Mutating an antibody Fv against a GIY-YIG nuclease

The target was a GIY-YIG nuclease family protein from an Acetobacteraceae bacterium: MPSSGMGRYYPLTNEEISQAVKVTRPGAYALGHINKGSAFCVDYIGRSDADLADCLKKHAEAKQYPYFKFMCLKSAKAAFEKECNLYHDFKPDGNDKHPEDSKGNTKEKCPRCPKI

The starting Fv, numbered sequentially along each chain, was: VH: QVQLQQSDAELVKPGASVKISCKASGYDVTGYKLHWVKQKPEQGLEWIGYIIIYYDILKYNEKFKGKATLTADKSSSTAYMQLNSLTSEDSAVYFCKMGRIGYWGQGTTLTVSS VL: DIVMTQSQKFMSTSLGNRVSVTCKASQNIYRRLAWFQQKPGQSPKTLIYSASTRASGVPDRFTGSGSGTDFTLTINNVQSEDLAEYFCQQQMPYPRTFGGGTKLEIK

Predicted starting complex, target first:
Amino acid sequence: MPSSGMGRYYPLTNEEISQAVKVTRPGAYALGHINKGSAFCVDYIGRSDADLADCLKKHAEAKQYPYFKFMCLKSAKAAFEKECNLYHDFKPDGNDKHPEDSKGNTKEKCPRCPKI
Amino acid sequence: QVQLQQSDAELVKPGASVKISCKASGYDVTGYKLHWVKQKPEQGLEWIGYIIIYYDILKYNEKFKGKATLTADKSSSTAYMQLNSLTSEDSAVYFCKMGRIGYWGQGTTLTVSS
Amino acid sequence: DIVMTQSQKFMSTSLGNRVSVTCKASQNIYRRLAWFQQKPGQSPKTLIYSASTRASGVPDRFTGSGSGTDFTLTINNVQSEDLAEYFCQQQMPYPRTFGGGTKLEIK
Repeated sequence: MPSSGMGRYYPLTNEEISQAVKVTRPGAYALGHINKGSAFCVDYIGRSDADLADCLKKHAEAKQYPYFKFMCLKSAKAAFEKECNLYHDFKPDGNDKHPEDSKGNTKEKCPRCPKI
Repeated sequence: QVQLQQSDAELVKPGASVKISCKASGYDVTGYKLHWVKQKPEQGLEWIGYIIIYYDILKYNEKFKGKATLTADKSSSTAYMQLNSLTSEDSAVYFCKMGRIGYWGQGTTLTVSS
Repeated sequence: DIVMTQSQKFMSTSLGNRVSVTCKASQNIYRRLAWFQQKPGQSPKTLIYSASTRASGVPDRFTGSGSGTDFTLTINNVQSEDLAEYFCQQQMPYPRTFGGGTKLEIK
């Protein structure tokens, strides 16, 4: 199993998000479930360019996934790059497409895509 | 607006192979999952698998491994599904579908007849 | 594989009525469910995704509800163009699986 490098998982609820993500920062996140061996399994990869807690709360309200991991990052660029690395590492079943930056760019800015 | 155009209906004999195409046009859709779905007349729909055209990333329903082979041509934004060792059970309408926005191709009818 | 069950194979109703199509998952799928409409001779069309979110261009009279294992598509004020077959699909985990379908007849 690949490692996310994001530390522990949390229940995906507004309460848990508010307690864990106390600052307004960009970041990357993984949404997922716990398997029979009590391991976190990644189902979806995303990022926030500005307010990570707000993005996570929208997912909590959507009730698609029970748990999350996150990492605050220093910039939207760093968040996009981490999102891309996680997407390529996990190939998550819940994502419809490769991450896009705020301008809709994909492969040119992704650190993992071949430059063709 | 995204459009998915599939190849024409096929009439083939048992034991043959067929290759169905799905051409995407519109925005750059090659980074999206493109799903394949089978529909038999008196049954519901079955998910076959997906391909991401740009990355050549694949996933199959285990039921269709060995039966279906998914490929793509990135330069033409076209996905292909080859069906092998055809039997009457493979007679169906086959759809391609773009996962995020829900657009479906028009369907390709395959008839396997002795 | 997750089994999706639509216990109602056929339903008949009159214009203006309200109908509910049900779908049951063999295990918890949270809200990862879509509903499709297929009119005779046509490709399927997405009506609802994420259990309750209407796809673009879908009239308000179509509503989705449910979470976990039990889901409902409700059609209010049934119109003649609603003559179709309705399918649910669980969308994760893979393989994605469909319900057997419910044919809605008007009259």

Nothing was measured: every structure and effect described here is a computed prediction.

With heavy-chain Y55T, predicted affinity rose. The tyrosine in CDR-H2 had packed against target H98 and C113, whereas threonine only grazed H88 and C113. Meanwhile, light-chain R32 gained contact with target Y65, and light-chain M92 with G94. Removing the ring may have let the Fv settle better elsewhere. This mutant became the template.

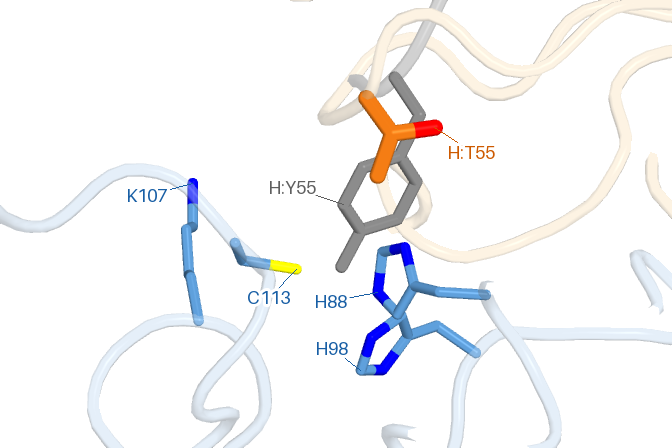
Heavy-chain Y55T is shown with the old side chain in gray, the new one in orange, and target H88, H98, K107 and C113 in blue. Dashes in these pictures mark polar contacts in a single prediction; only those that persist from model to model count as bonds in the text.

Heavy-chain I57F with light-chain Y94F was predicted to be helpful. In CDR-H2, isoleucine had reached only target K91, but phenylalanine also lay against Y87 and H88, plausibly because a broad ring suits aromatic neighbors. In CDR-L3, F94 still packed against target D93 but lost the tyrosine's hydrogen bond to its backbone. Heavy-chain T30 also gained a hydrogen bond to target K107. Both mutations entered the template, their separate effects unresolved.

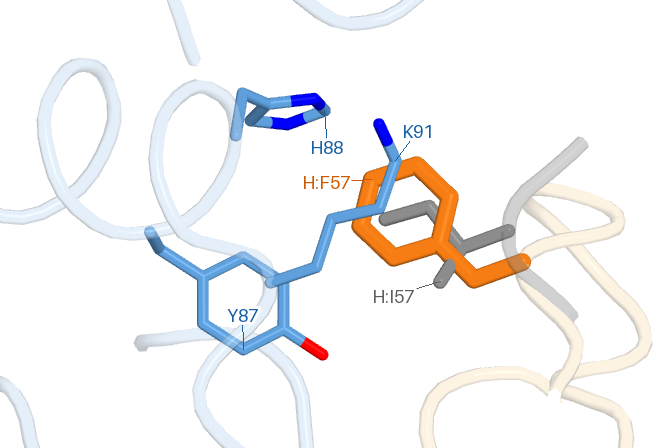
Heavy-chain I57F is shown with target Y87, H88 and K91.

Predicted affinity was higher for heavy-chain I52G/I101L. The isoleucines, in CDR-H2 and CDR-H3, had only brushed target Y87 and D96, respectively, and neither replacement made a lasting contact. The gains lay nearby: heavy-chain Y50 hydrogen-bonded to target D93, and heavy-chain R100 formed a salt bridge with D96. The benefit was therefore probably indirect, perhaps through a change in loop shape. Both mutations were carried forward.

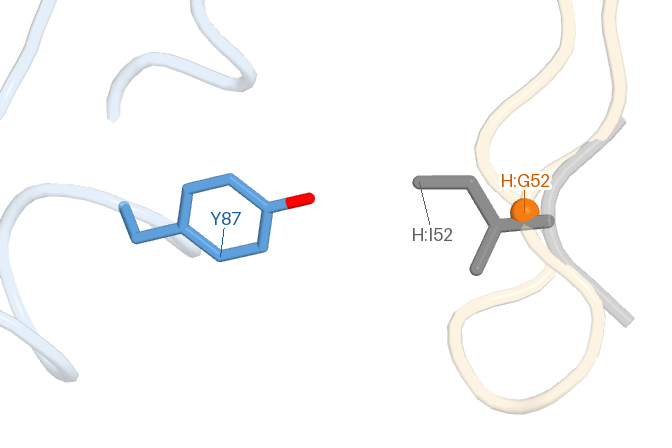
Heavy-chain I52G is shown with target Y87.

Heavy-chain T30Q with light-chain R32F made predicted affinity fall sharply. Glutamine preserved the hydrogen bond from CDR-H1 to target K107. In CDR-L1, phenylalanine still packed against target Q64 and Y65, but could not donate arginine's hydrogen bond to the Q64 backbone. Heavy-chain Y32 also lost its hydrogen bond to target K97. R32F looked the likelier cause, although it was not tested alone. The template stayed as it was.

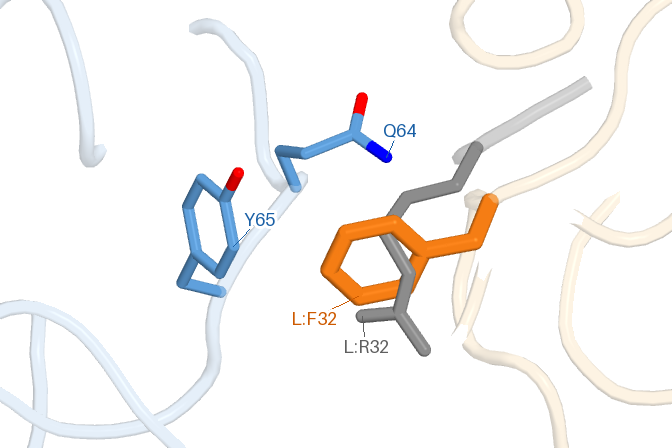
Light-chain R32F is shown with target Q64 and Y65.

For heavy-chain Y50W/T55G, predicted affinity was lower, and the pair was dropped. The Y50 hydroxyl had hydrogen-bonded to target D93, while tryptophan held no steady contact. Glycine gave up threonine's faint contacts with target Y87, H88 and H98. The missing hydrogen bond offered a simple explanation, but glycine could also have loosened CDR-H2.

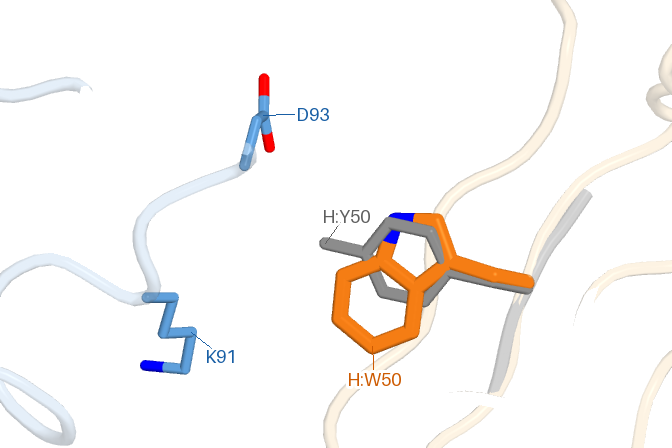
Heavy-chain Y50W is shown with target K91 and D93.

Heavy-chain Y32L with light-chain Y30R was predicted to be harmful. Leucine in CDR-H1 retained packing against target K97 but had no hydroxyl to hydrogen-bond with it. Arginine in CDR-L1 kept the tyrosine's contacts with target Q64 and P66 and added Y65, yet neighboring light-chain R31 lost its backbone hydrogen bond to K63. Either lost bond might have outweighed the extra packing. Neither mutation was kept.

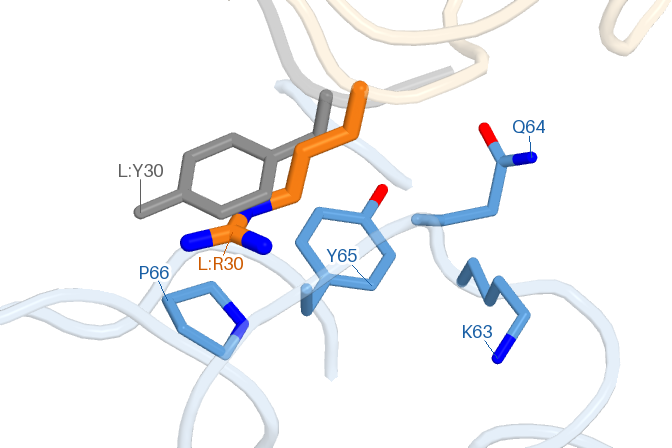
Light-chain Y30R is shown with target K63, Q64, Y65 and P66.

Light-chain S50D/F94A left predicted affinity about the same, so the template was retained. Aspartate in CDR-L2 pressed against target Q64, which serine had only skimmed. Alanine lost the ring's packing on target D93, while light-chain R96 gained a hydrogen bond to that residue's backbone. The ring seemed dispensable, although gains may have masked its loss.

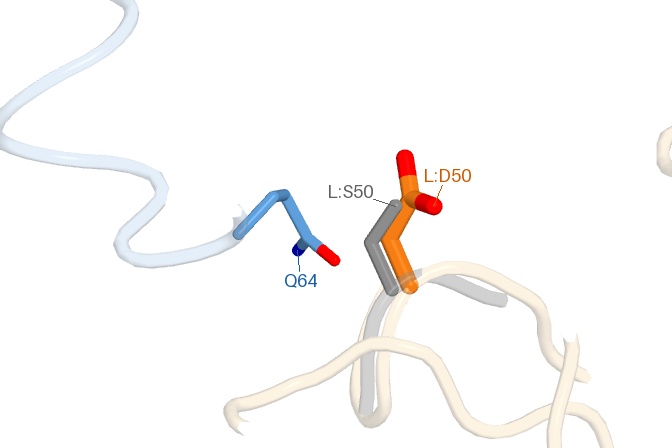
Light-chain S50D is shown with target Q64.

Predicted affinity fell with heavy-chain F57I/R100D, which was discarded. Isoleucine kept contact with target Y87 and K91 but not H88. At position 100, the backbone hydrogen bond to target D96 survived, but the salt bridge gave way to two negative charges close together. Both repulsion and poorer packing could have contributed.

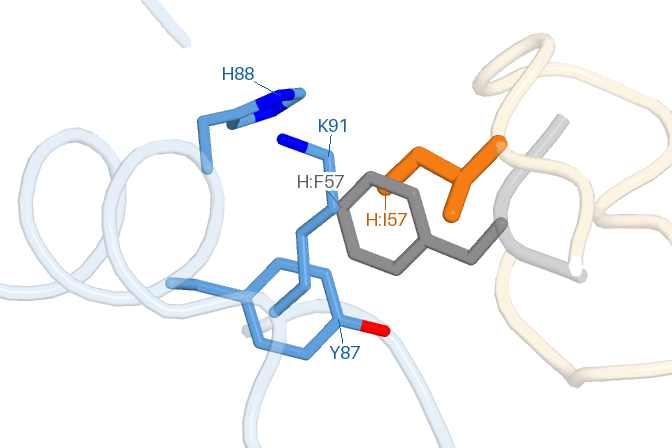
Heavy-chain F57I is shown with target Y87, H88 and K91.

Light-chain Y30L/R96L was predicted to be harmless, though not helpful enough to adopt. L30 rested against target Y65 instead of Q64 and P66, and L96 lost only arginine's marginal contact with target D96. Heavy-chain R100 picked up a hydrogen bond to the target G94 backbone. Light-chain position 30 apparently could accept a different hydrophobic contact.

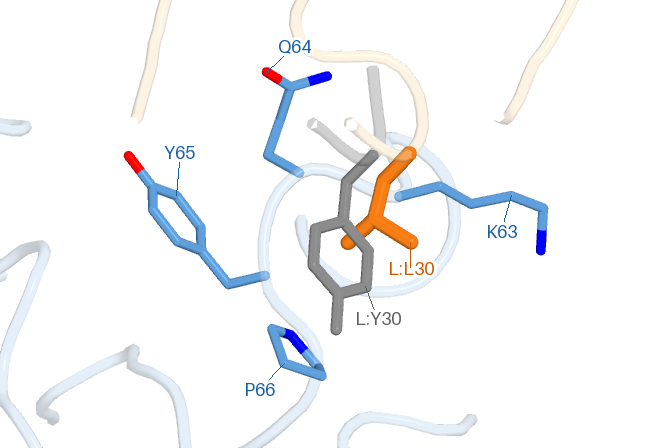
Light-chain Y30L is shown with target K63, Q64, Y65 and P66.

Heavy-chain R100K with light-chain R31K barely changed predicted affinity, and the template stood. K100 lost the salt bridge to target D96 but retained the packing and backbone hydrogen bond. K31 reproduced arginine's packing on target K63 and its backbone hydrogen bonds to K63 and Q64. Bonds made through the backbone can survive a side-chain swap, which probably explained the tolerance.

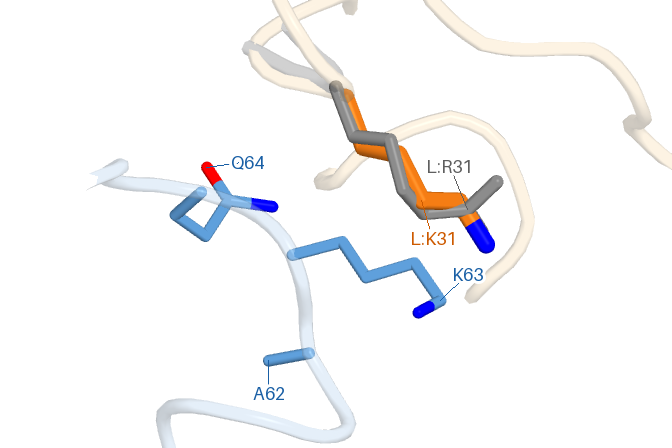
Light-chain R31K is shown with target A62, K63 and Q64.

Predicted affinity also held steady for light-chain M92N/F94H, which was not adopted. Methionine had packed against target D43, D93 and G94, whereas the shorter asparagine touched them only lightly. Histidine took over phenylalanine's contact with D93. Close packing by this part of CDR-L3 appeared to matter little.

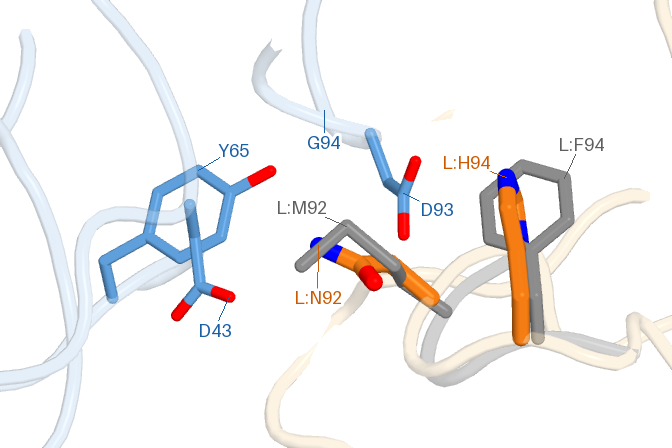
Light-chain M92N/F94H is shown with target D43, Y65, D93 and G94.

The heavy-chain K33R/F57Q mutant had lower predicted affinity and was set aside. Arginine in CDR-H1 preserved lysine's hydrogen bonds to the backbone of target P92, N95 and D96, but lost packing on N95. Glutamine kept target Y87 and K91 but missed H88. The heavy-chain Y50 hydrogen bond to D93 and the R100 salt bridge to D96 also disappeared, so either mutation may have disturbed the wider fit.

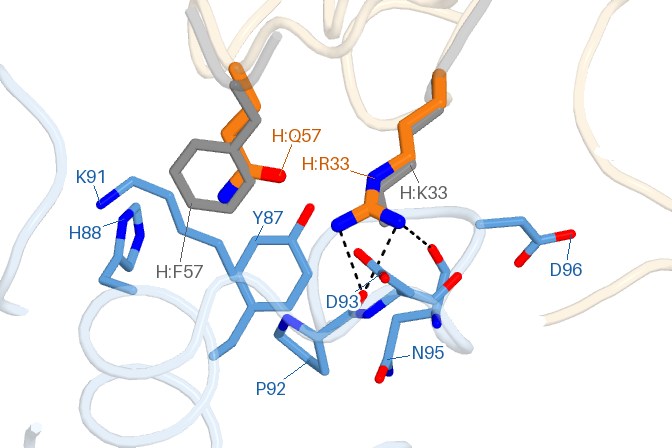
Heavy-chain K33R/F57Q is shown with target Y87, H88, K91, P92, D93, N95 and D96.

Light-chain S50Y had no clear effect on predicted affinity and was not kept. Tyrosine turned serine's glancing contact with target Q64 into packing, as aspartate had. Extra contact with this polar side chain seemed to be worth little.

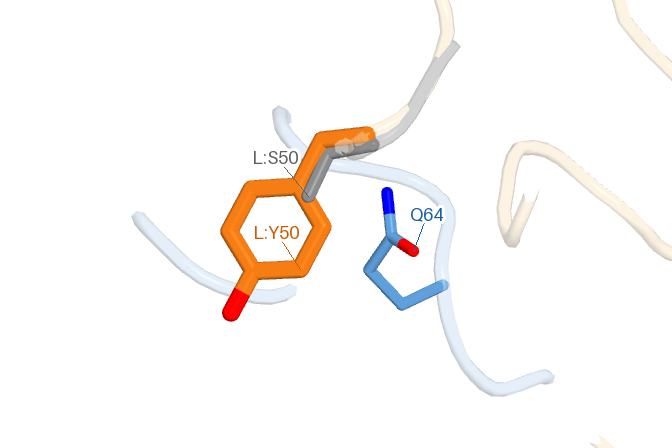
Light-chain S50Y is shown with target Q64.

On its own, heavy-chain R100K was predicted to be harmless. Lysine again retained the packing and backbone hydrogen bond with target D96 without the salt bridge. That bridge thus appeared optional, at least while the side chain remained long and positive. The template kept arginine.

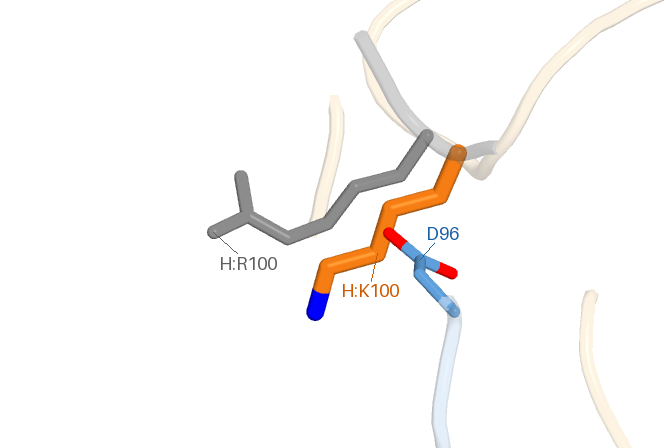
Heavy-chain R100K is shown with target D96.

Predicted affinity was essentially unchanged by heavy-chain Y54N, as was the template. The CDR-H2 tyrosine had leaned on target K107, while asparagine scarcely reached K107 and C113. Packing against a flexible loop lysine probably contributed little.

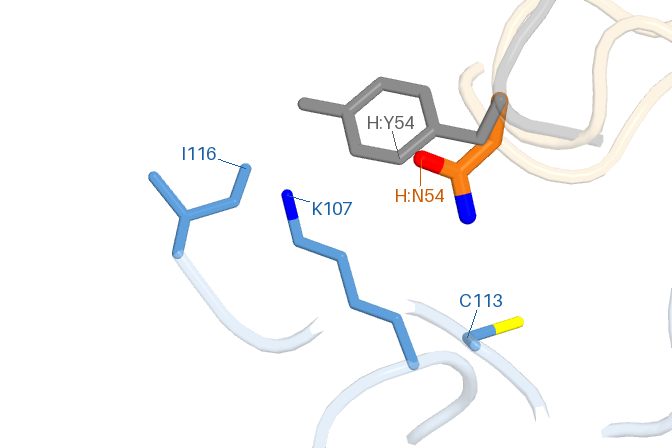
Heavy-chain Y54N is shown with target K107, C113 and I116.

Heavy-chain F57L with light-chain Y30Q gave much lower predicted affinity and was rejected. Leucine retained target Y87 and K91 but, like isoleucine and glutamine, lost H88. Q30 kept target Q64 but lost P66. Since P66 contact had also vanished in the harmless Y30L/R96L mutant, F57L was the stronger suspect, though these modest contact changes did not explain the size of the fall.

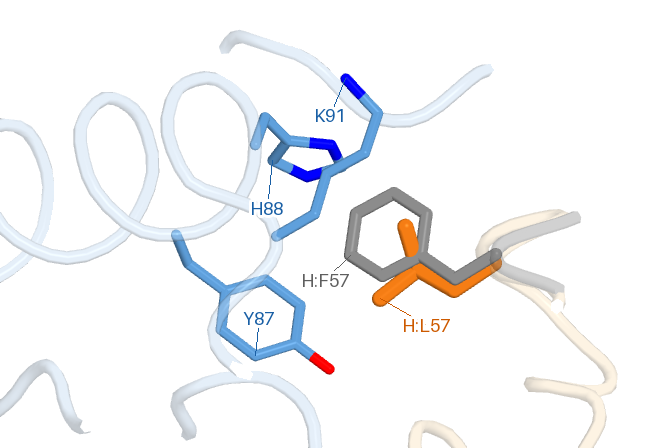
Heavy-chain F57L is shown with target Y87, H88 and K91.

The best design combined heavy-chain I52G/Y55T/I57F/I101L with light-chain Y94F. Its interface was modelled with confidence, and its predicted affinity was far higher than at the start: VH: QVQLQQSDAELVKPGASVKISCKASGYDVTGYKLHWVKQKPEQGLEWIGYIGIYTDFLKYNEKFKGKATLTADKSSSTAYMQLNSLTSEDSAVYFCKMGRLGYWGQGTTLTVSS VL: DIVMTQSQKFMSTSLGNRVSVTCKASQNIYRRLAWFQQKPGQSPKTLIYSASTRASGVPDRFTGSGSGTDFTLTINNVQSEDLAEYFCQQQMPFPRTFGGGTKLEIK

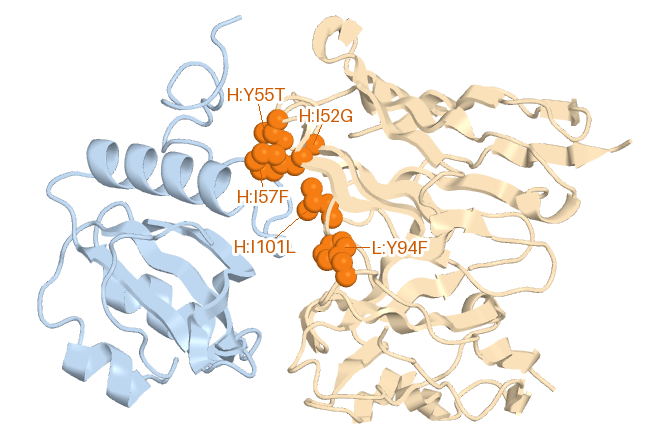
The final complex is shown with the target in pale blue, the Fv in pale orange, and side chains that differ from the start as orange spheres.

Overall, the predictions favored a heavy chain that gripped the target's 91–98 loop with polar groups. Heavy-chain K33 bonded to the loop backbone, Y32 to K97 and Y50 to D93, while arginine or lysine at position 100 faced D96. Heavy-chain K59 formed a salt bridge with D93 but was never varied. Phenylalanine was preferred at heavy-chain 57, against target Y87, H88 and K91, with threonine rather than tyrosine at 55. Heavy-chain G52 and L101 were favored as a pair.

In the light chain, the predictions favored R32 as a hydrogen-bond donor to the target Q64 backbone, arginine or lysine at 31, and tyrosine or leucine at 30. Light-chain 50, 92, 94 and 96 and heavy-chain 54 tolerated change without gain. The changes to avoid were a nonaromatic residue at heavy-chain 57, an acid facing target D96, and loss of the hydrogen-bonding side chains at heavy-chain 32 and 50 or light-chain 32. Each of these warnings was an inference from paired mutations.